Sequence edits in an antibody Fv directed at protease inhibitor SIL-V1/SIL-V4

The target was the protease inhibitor SIL-V1/SIL-V4 from Streptomyces netropsis: SLFAPSALVLTVGEGESAADSGVQRAVTLTCTPKASGTHPAARAACDQLRAVDGDFKALVTTKSDRVCTKEYRPIVITAEGVWDGHRVSYEHKFANPCMASDGKGVVFEF

The starting Fv, numbered sequentially along each chain, was: VH: EVQLVQSGAEVKKPGASVKVSCKASGYNFTLSFIHWVRQAPGQGLEWIGYILLLIDFPTYRRKFQGRVTMTADTSTSTVYMELSSLRSEDTAVYYCARSALINFDIDYWGQGTLVTVSS VL: DVQVTQSPSSLSASVGDRVTITCRSSQSLEYSKNKNGLSWYLHKPGKAPQLLIYEASNRASGVPDRFSGSGSGTDFTLTISSLQPEDFATYYCQQSVKDPWTFGQGTKVEIK

Predicted complex (target, then binder):
């Protein structure tokens, strides 16, 4: 082939971990050969991922200017699949939805 | 129940082509890979490539590049592997096998298809 | 390409023996924190390969607990704690971290 695939299943759900969470939303996101999938903003999501070469740790931030409540209602985001032919498995937990809204980026906005 | 059912044994002459089918059932076909792996007599398992069904995109091991073509028919949940310019060293049992896009383990295998290349 | 190499290439053992097989990768197989993309398969003549261990240490469904896997990074081990008659077979390790996916050369476990 002329290129390696970049294709992911992305989820957002409530819970402590990917294994223990109830998935609330899930989309597919394909970035190679072009941005597509069920993600509502596939092109923007792919641009964000390409900017960090698929490094989800670099994409997701725990820093926020917003003041959030201290409510503990954990949100787990996951990404599973391939990026440029390399296996990707990513999981991150936010303490609550407010923290998640600032930290998850356009990639997990769905 | 997940099943992968392959087409029957083939006998071919050197220089010919062979096309092996693999019909999948019991899972979400498009959120998966179908791999092809072969074993020649007296040899170990050799990965040939996969097709990522979400985007209908094959990836081949370099040694097979130019001789192998993998295609899919999503309407019948069937993957095909065609190997051309056959040589005697291509005599092997060819397996299709799946892995899920979420889980990368090759967990279900077809029964195998013996391809014999002889003059 | 990521290469995986098994040791030994073959061994002879008796029913009840403890058997260990090692697999060494040319690159780290840790693709995520504490996740290693290394699987073990059992293969008997005339049958399809059977997944035994995934993610280095997790037994696949239906696999007896005498099979265990361990290791991380570049060094991995499959252990059969008490060999049974049905365990005489060829065993393969396989990495799924980076294309192309690669199998070890195999370890044949034979009756002594």
């Amino acid at each position: 082939s002329l290129f390696a695939p970049s294709a992911l299943v992305l989820t957002v759900g409530e819970g402590e971990s990917a294994a223990d969470s109830g998935v609330q939303r899930a989309v597919t996101l394909t970035c190679t050969p072009k941005a597509s999938g069920t993600h509502p903003a596939a092109r923007a999501a792919c641009d964000q991922l390409r900017a960090v070469d698929g490094d989800f740790k670099a994409l997701v931030t725990t820093k926020s200017d917003r003041v959030c409540t201290k409510e503990y209602r954990p949100i787990v985001i996951t990404a599973e699949g391939v990026w440029d032919g390399h296996r990707v498995s990513y999981e991150h937990k936010f303490a609550n939805p407010c923290m998640a809204s600032d930290g998850k980026g356009v990639v997990f906005e769905f | 129940e997940v099943q992968l059912v392959q087409s029957g044994a083939e006998v071919k002459k050197p220089g010919a082509s062979v096309k092996v089918s693999c019909k999948a059932s019991g899972y979400n076909f498009t959120l998966s890979f179908i791999h092809w792996v072969r074993q020649a007599p007296g040899q170990g398992l050799e990965w040939i490539g996969y097709i990522l069904l979400l985007i209908d995109f094959p990836t081949y091991r370099r040694k097979f590049q130019g001789r192998v073509t993998m295609t899919a028919d999503t309407s019948t949940s069937t993957v095909y592997m065609e190997l051309s310019s056959l040589r005697s060293e291509d005599t092997a049992v060819y397996y299709c096998a799946r892995s899920a896009l979420i889980n990368f383990d090759i967990d279900y295998w077809g029964q195998g298809t013996l391809v014999t290349v002889s003059s | 390409d990521v290469q995986v190499t098994q040791s030994p290439s073959s061994l002879s053992a008796s029913v009840g023996d403890r058997v260990t097989i090692t697999c060494r990768s040319s690159q780290s197989l840790e693709y995520s924190k504490n996740k290693n993309g290394l699987s073990w398969y059992l293969h008997k003549p005339g049958k399809a390969p059977q997944l035994l261990i995934y993610e280095a240490s997790n037994r696949a469904s239906g696999v007896p607990d005498r099979f265990s896997g361990s290791g991380s990074g570049t060094d991995f081990t499959l252990t059969i704690s008490s060999l049974q008659p049905e365990d005489f077979a060829t065993y393969y390790c396989q990495q799924s971290v980076k294309d192309p996916w690669t199998f070890g050369q195999g370890t044949k476990v034979e009756i002594k």

All structures were computed, and each edit's effect was judged from the predicted interface rather than measured.

(1) The first candidate, heavy-chain L101Q + light-chain V97H, left predicted binding as poor as at the start. It made a hydrophobic residue polar in each of CDR-H3 and CDR-L3. Neither design could be placed reliably on the target, so no contacts could be compared, and the starting design was retained.

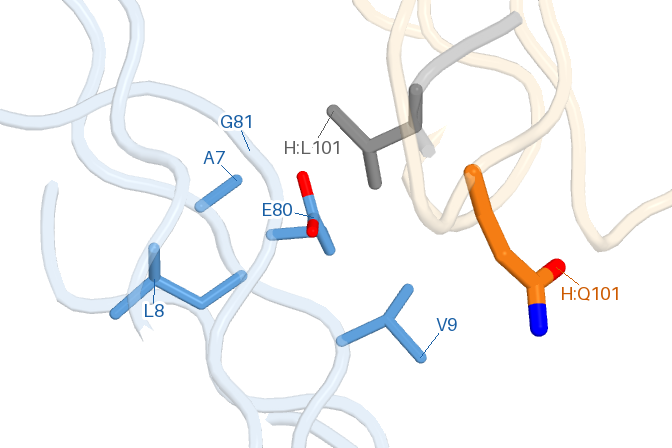
Heavy-chain L101Q near target A7, V9 and E80, with the old side chain in gray, the new one in orange and target residues in blue. Throughout, dashed lines are the polar contacts of just the one model drawn; the description keeps to bonds found in a majority of the models.

(2) Heavy-chain F57Q + light-chain V97S likewise made no difference to predicted binding. Polar side chains at these CDR-H2 and CDR-L3 positions still gave no well-defined complex, and both edits were dropped.

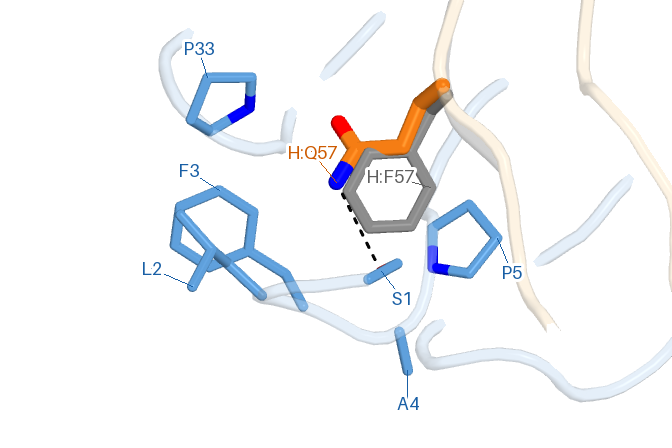
Heavy-chain F57Q beside target S1, F3, P5 and P33.

(3) Heavy-chain F57Y + F104L was predicted to improve binding greatly. A defined interface emerged, in which Y57 of CDR-H2 lay against target S1, F3, P5 and P33 and hydrogen-bonded to the F3 backbone. L104 of CDR-H3 rested on target V82 and R87, whose aliphatic carbons are plausible partners for leucine. This comparison alone could not apportion the gain, and both edits were carried forward in the best design so far.

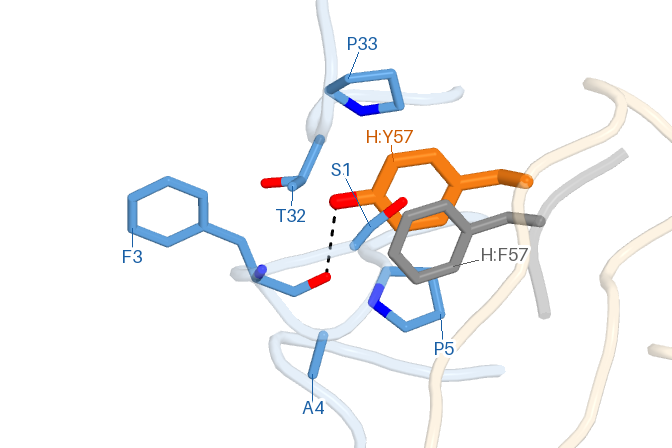
Heavy-chain F57Y among target S1, F3, P5 and P33.

(4) With the reversion heavy-chain Y57F, predicted binding was about the same. Phenylalanine covered the same target residues but, lacking the hydroxyl, lost the hydrogen bond to target F3. New contacts may have compensated, including a salt bridge from light-chain K35 to target E80 and a hydrogen bond from heavy-chain Q65 to the target S1 backbone. Since this candidate differed from the start only by heavy-chain F104L, that edit sufficed for the earlier gain. The best design so far kept Y57.

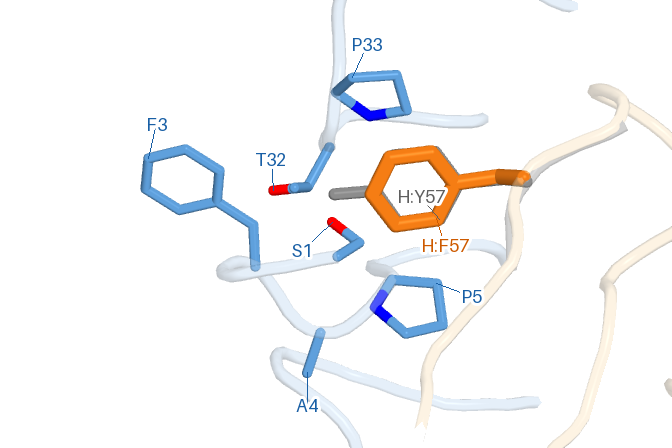
Heavy-chain Y57F with target S1, F3, P5 and P33.

(5) Predicted binding was far weaker after heavy-chain I102N. In CDR-H3, the isoleucine had leaned on target V9 and E80, whereas with asparagine the position of the Fv became uncertain. A polar amide was probably a poor substitute for a branched hydrocarbon against the valine, and I102 was kept.

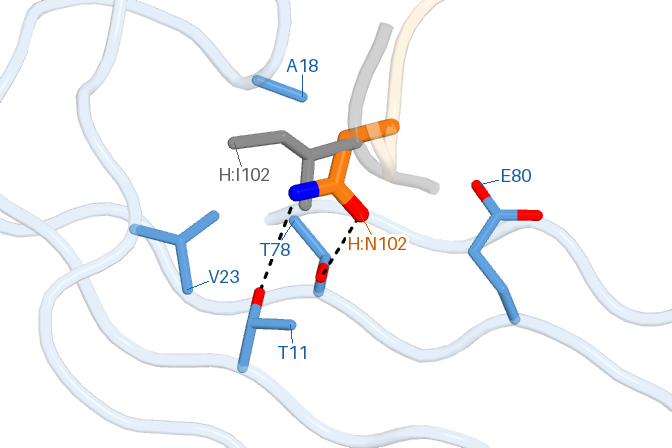
Heavy-chain I102N, with the previous binder superimposed on the new pose, near target T11, V23, T78 and E80.

(6) Heavy-chain L104Y + light-chain K98Q was predicted to impair binding. The tyrosine still met target V82 and R87, and the CDR-L3 glutamine stayed against target H86 while adding a hydrogen bond to it. However, heavy-chain N103 lost its hydrogen bond to target R87, and light-chain S32 no longer packed against target S89. The larger ring may have disturbed its neighbors, although the edits were not tested separately. Neither was adopted.

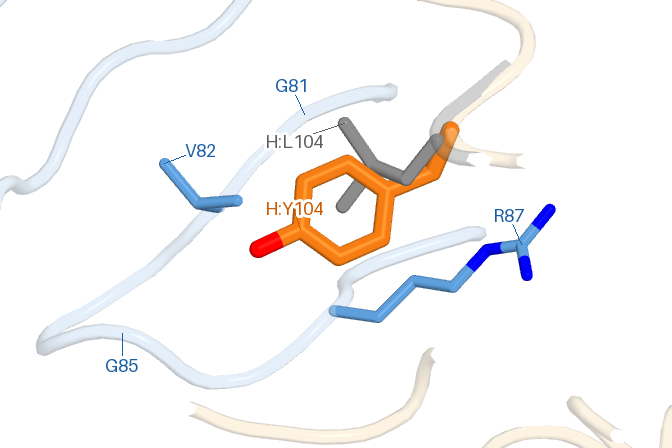
Heavy-chain L104Y beside target G81, V82, G85 and R87.

(7) Heavy-chain L104Y + D105G gave far weaker predicted binding and was set aside. D105 in CDR-H3 had formed a salt bridge with target R87, and the edited Fv had no dependable placement. Glycine removes the charge and makes a loop more flexible, either of which could have added to any cost of the tyrosine.

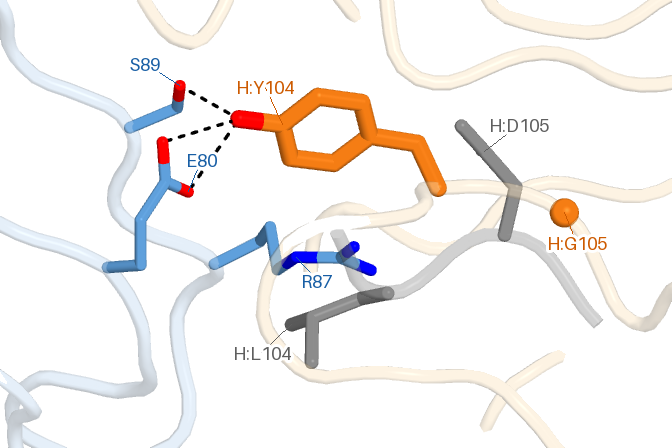
Heavy-chain L104Y + D105G, with the previous binder overlaid on the new pose, near target E80, R87 and S89.

(8) Light-chain S96D made predicted binding slightly stronger. The CDR-L3 serine had hydrogen-bonded to target R87, and aspartate formed a salt bridge instead, while light-chain Y31 gained contact with target V88. A carboxylate complements the arginine's positive charge, and the gain was perhaps small because it replaced existing polar contacts. This candidate became the best design so far.

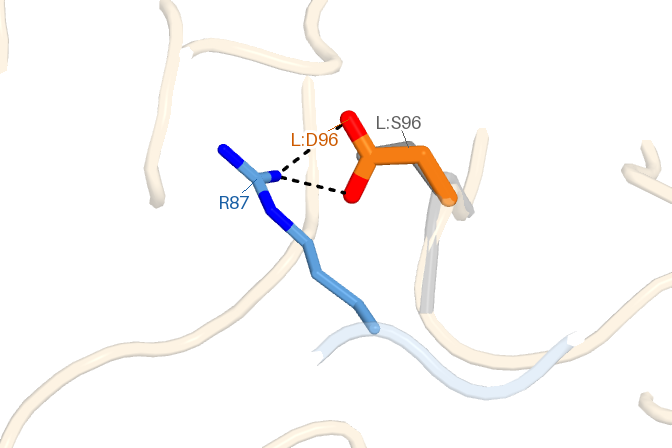
Light-chain S96D and target R87.

(9) Heavy-chain D105E left predicted binding essentially unchanged. In the best design so far, D105 now only grazed target R87, and the longer glutamate reached it to form a salt bridge, while light-chain Y31 lost contact with target V88. With light-chain D96 already paired to the arginine, a further bridge may have added little. The aspartate stayed.

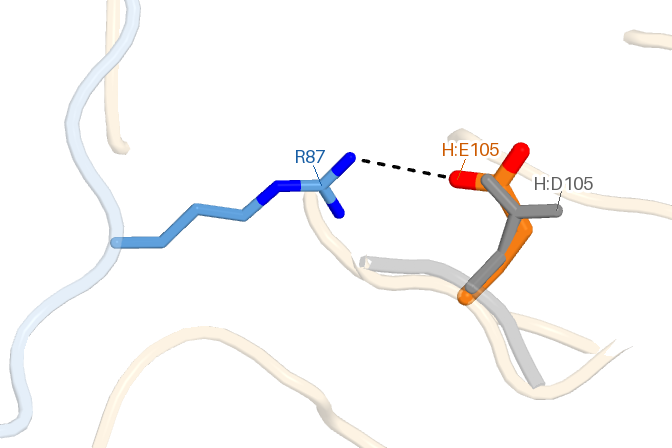
Heavy-chain D105E and target R87.

(10) Heavy-chain P58T was predicted to impair binding severely. The CDR-H2 proline had shared a backbone-to-backbone hydrogen bond with target S1, which disappeared with threonine, although other hydrogen bonding to S1 remained. Heavy-chain I55 and Y57 also parted from target P33, and new contacts with target T30, A4 and A7 did not make up the loss. Proline restricts the backbone and probably held the loop in a shape suited to this surface, and it was retained.

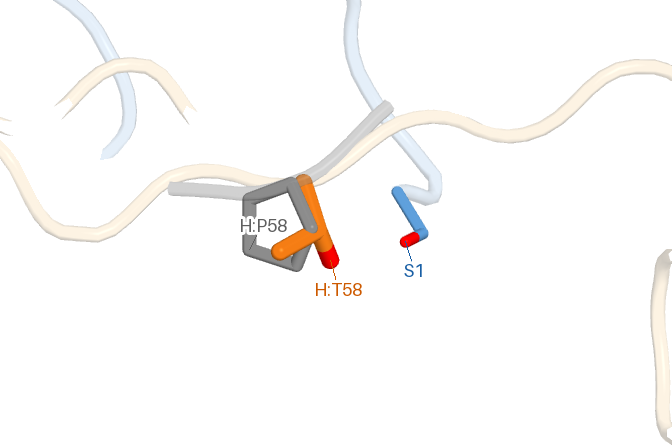
Heavy-chain P58T next to target S1.

(11) For heavy-chain L104F + light-chain D96S, which restored two starting residues, predicted binding was much weaker. Serine gave up the salt bridge and scarcely reached target R87. Phenylalanine touched target G81, V82 and R87, where leucine in the best design so far touched only R87, but heavy-chain F33, I55 and Y57 lost their packing against target V82, P33 and F3, respectively. Because the light-chain position alone had made only a slight difference in candidate 8, the ring probably caused most of the loss, perhaps by displacing nearby loops. Both reversions were discarded.

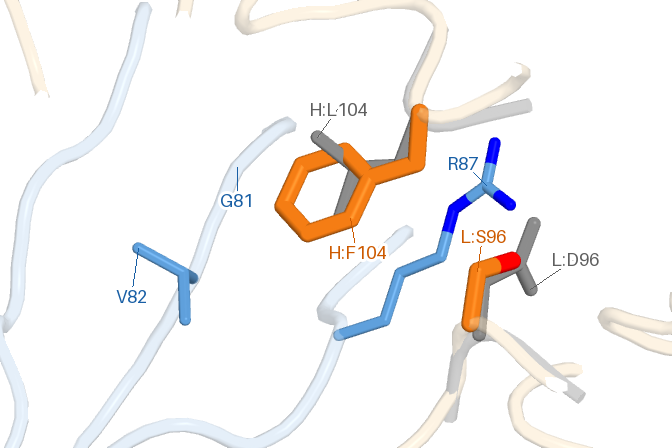
Heavy-chain L104F + light-chain D96S around target G81, V82 and R87.

(12) Heavy-chain T59I + light-chain S32E slightly weakened predicted binding. Isoleucine in CDR-H2 settled against target P5, which threonine had only brushed. In CDR-L1, however, glutamate lost the serine's close fit and hydrogen bond to the target S89 backbone. The backbone-to-backbone bond between heavy-chain P58 and target S1 also broke. These losses may have outweighed the added hydrophobic contact, but neither edit could be singled out, and neither was kept.

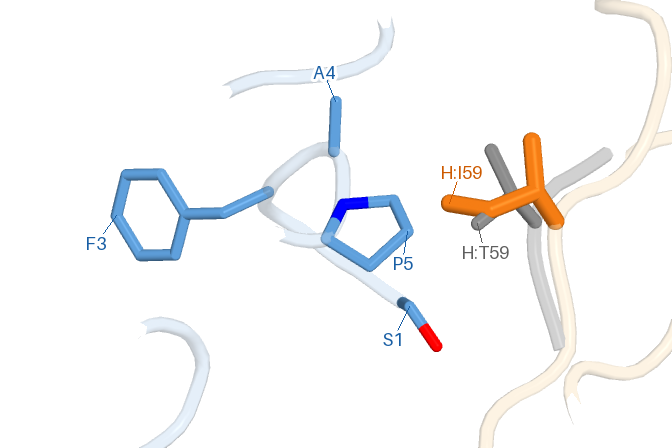
Heavy-chain T59I alongside target S1, F3, A4 and P5.

(13) Light-chain W101Y was predicted to improve binding slightly. The CDR-L3 tryptophan had made no consistent contact with the target, and tyrosine only just reached target V82. The benefit may have been indirect, with the smaller ring letting CDR-H3 settle, since heavy-chain L101 gained packing against target A7 and heavy-chain L104 against target V82. The edit joined the best design so far.

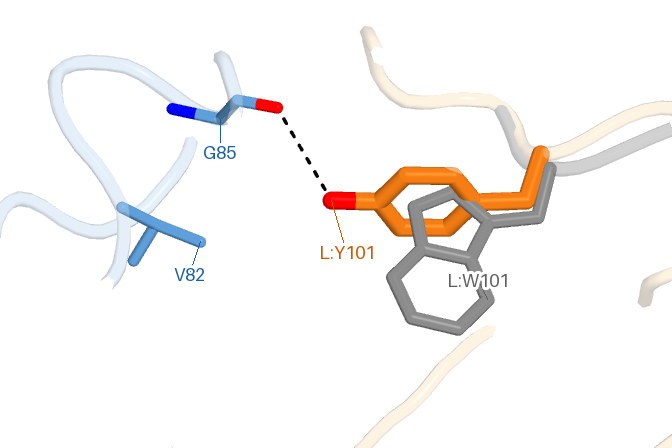
Light-chain W101Y near target V82 and G85.

(14) When heavy-chain Y57F was repeated in this newer background, predicted binding was weaker. The ring again kept its packing and lost the hydrogen bond to the target F3 backbone, which heavy-chain T59 now engaged. This time heavy-chain I55 also left target P33, and heavy-chain N103 lost its bond to target R87. Given the neutral result of candidate 4, the hydroxyl's value seemed to depend on the surrounding sequence. Y57 remained.

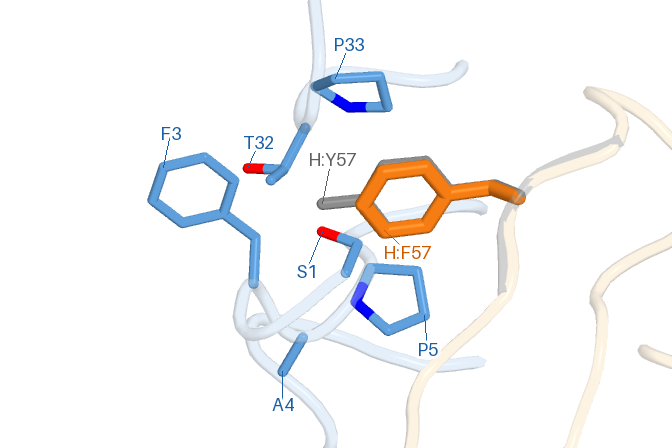
Heavy-chain Y57F beside target S1, F3, P5 and P33.

(15) Light-chain D96E had no appreciable effect on predicted binding. The aspartate's packing and salt bridge with target R87 gave way to a hydrogen bond from the glutamate's backbone. Elsewhere, heavy-chain Y60 gained a backbone bond to target S1, while heavy-chain N103 and light-chain D99 lost bonds to target R87 and G85. The contacts did not readily explain the neutral outcome, and D96 was left in place.

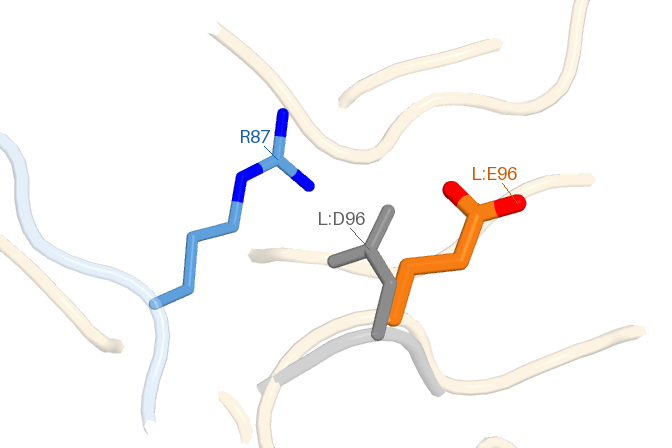
Light-chain D96E and target R87.

(16) Light-chain Y31Q was predicted to impair binding greatly. The CDR-L1 tyrosine had lain across target R87 and S89, and without it no reliable complex was obtained. Glutamine presumably could not replace the broad, flat surface that an aromatic ring offers an arginine, and the edit was rejected.

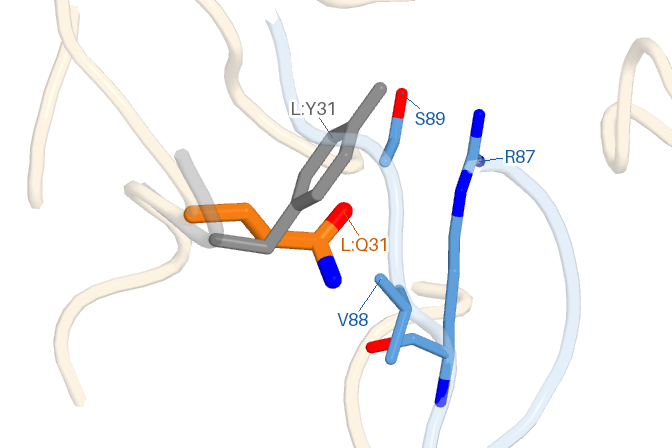
Light-chain Y31Q, with the previous binder superimposed on the new pose, near target R87, V88 and S89.

The best design overall was candidate 13, carrying heavy-chain F57Y + F104L and light-chain S96D + W101Y. Its interface was confidently modelled, and its predicted binding was far stronger than that of the starting design.

Its sequence was: VH: EVQLVQSGAEVKKPGASVKVSCKASGYNFTLSFIHWVRQAPGQGLEWIGYILLLIDYPTYRRKFQGRVTMTADTSTSTVYMELSSLRSEDTAVYYCARSALINLDIDYWGQGTLVTVSS VL: DVQVTQSPSSLSASVGDRVTITCRSSQSLEYSKNKNGLSWYLHKPGKAPQLLIYEASNRASGVPDRFSGSGSGTDFTLTISSLQPEDFATYYCQQDVKDPYTFGQGTKVEIK

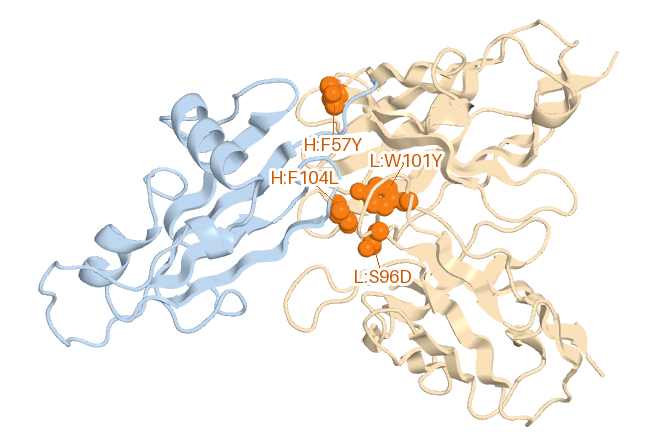
The whole final complex, with the target in pale blue, the binder in pale orange and side chains that differ from the start as orange spheres.

Taken together, the predictions favored a binder that surrounded target R87 with acidic side chains at light-chain 96 and heavy-chain 105, a hydrogen bond from heavy-chain N103 and an aromatic ring at light-chain 31. Either acid was tolerated at each acidic position. Nearby, they favored aliphatic side chains, with leucine at heavy-chain 104 against target V82 and R87, the source of the largest gain, and isoleucine at heavy-chain 102 against target V9. Tyrosine was slightly preferred to tryptophan at light-chain 101. At the target's N-terminus, they favored proline at heavy-chain 58 and an aromatic residue at heavy-chain 57, where tyrosine was the safer choice. They argued against an aromatic ring at heavy-chain 104, a polar amide at heavy-chain 102 or light-chain 31, and threonine at heavy-chain 58. Glycine at heavy-chain 105 also appeared unfavorable, though it was tested only alongside another edit.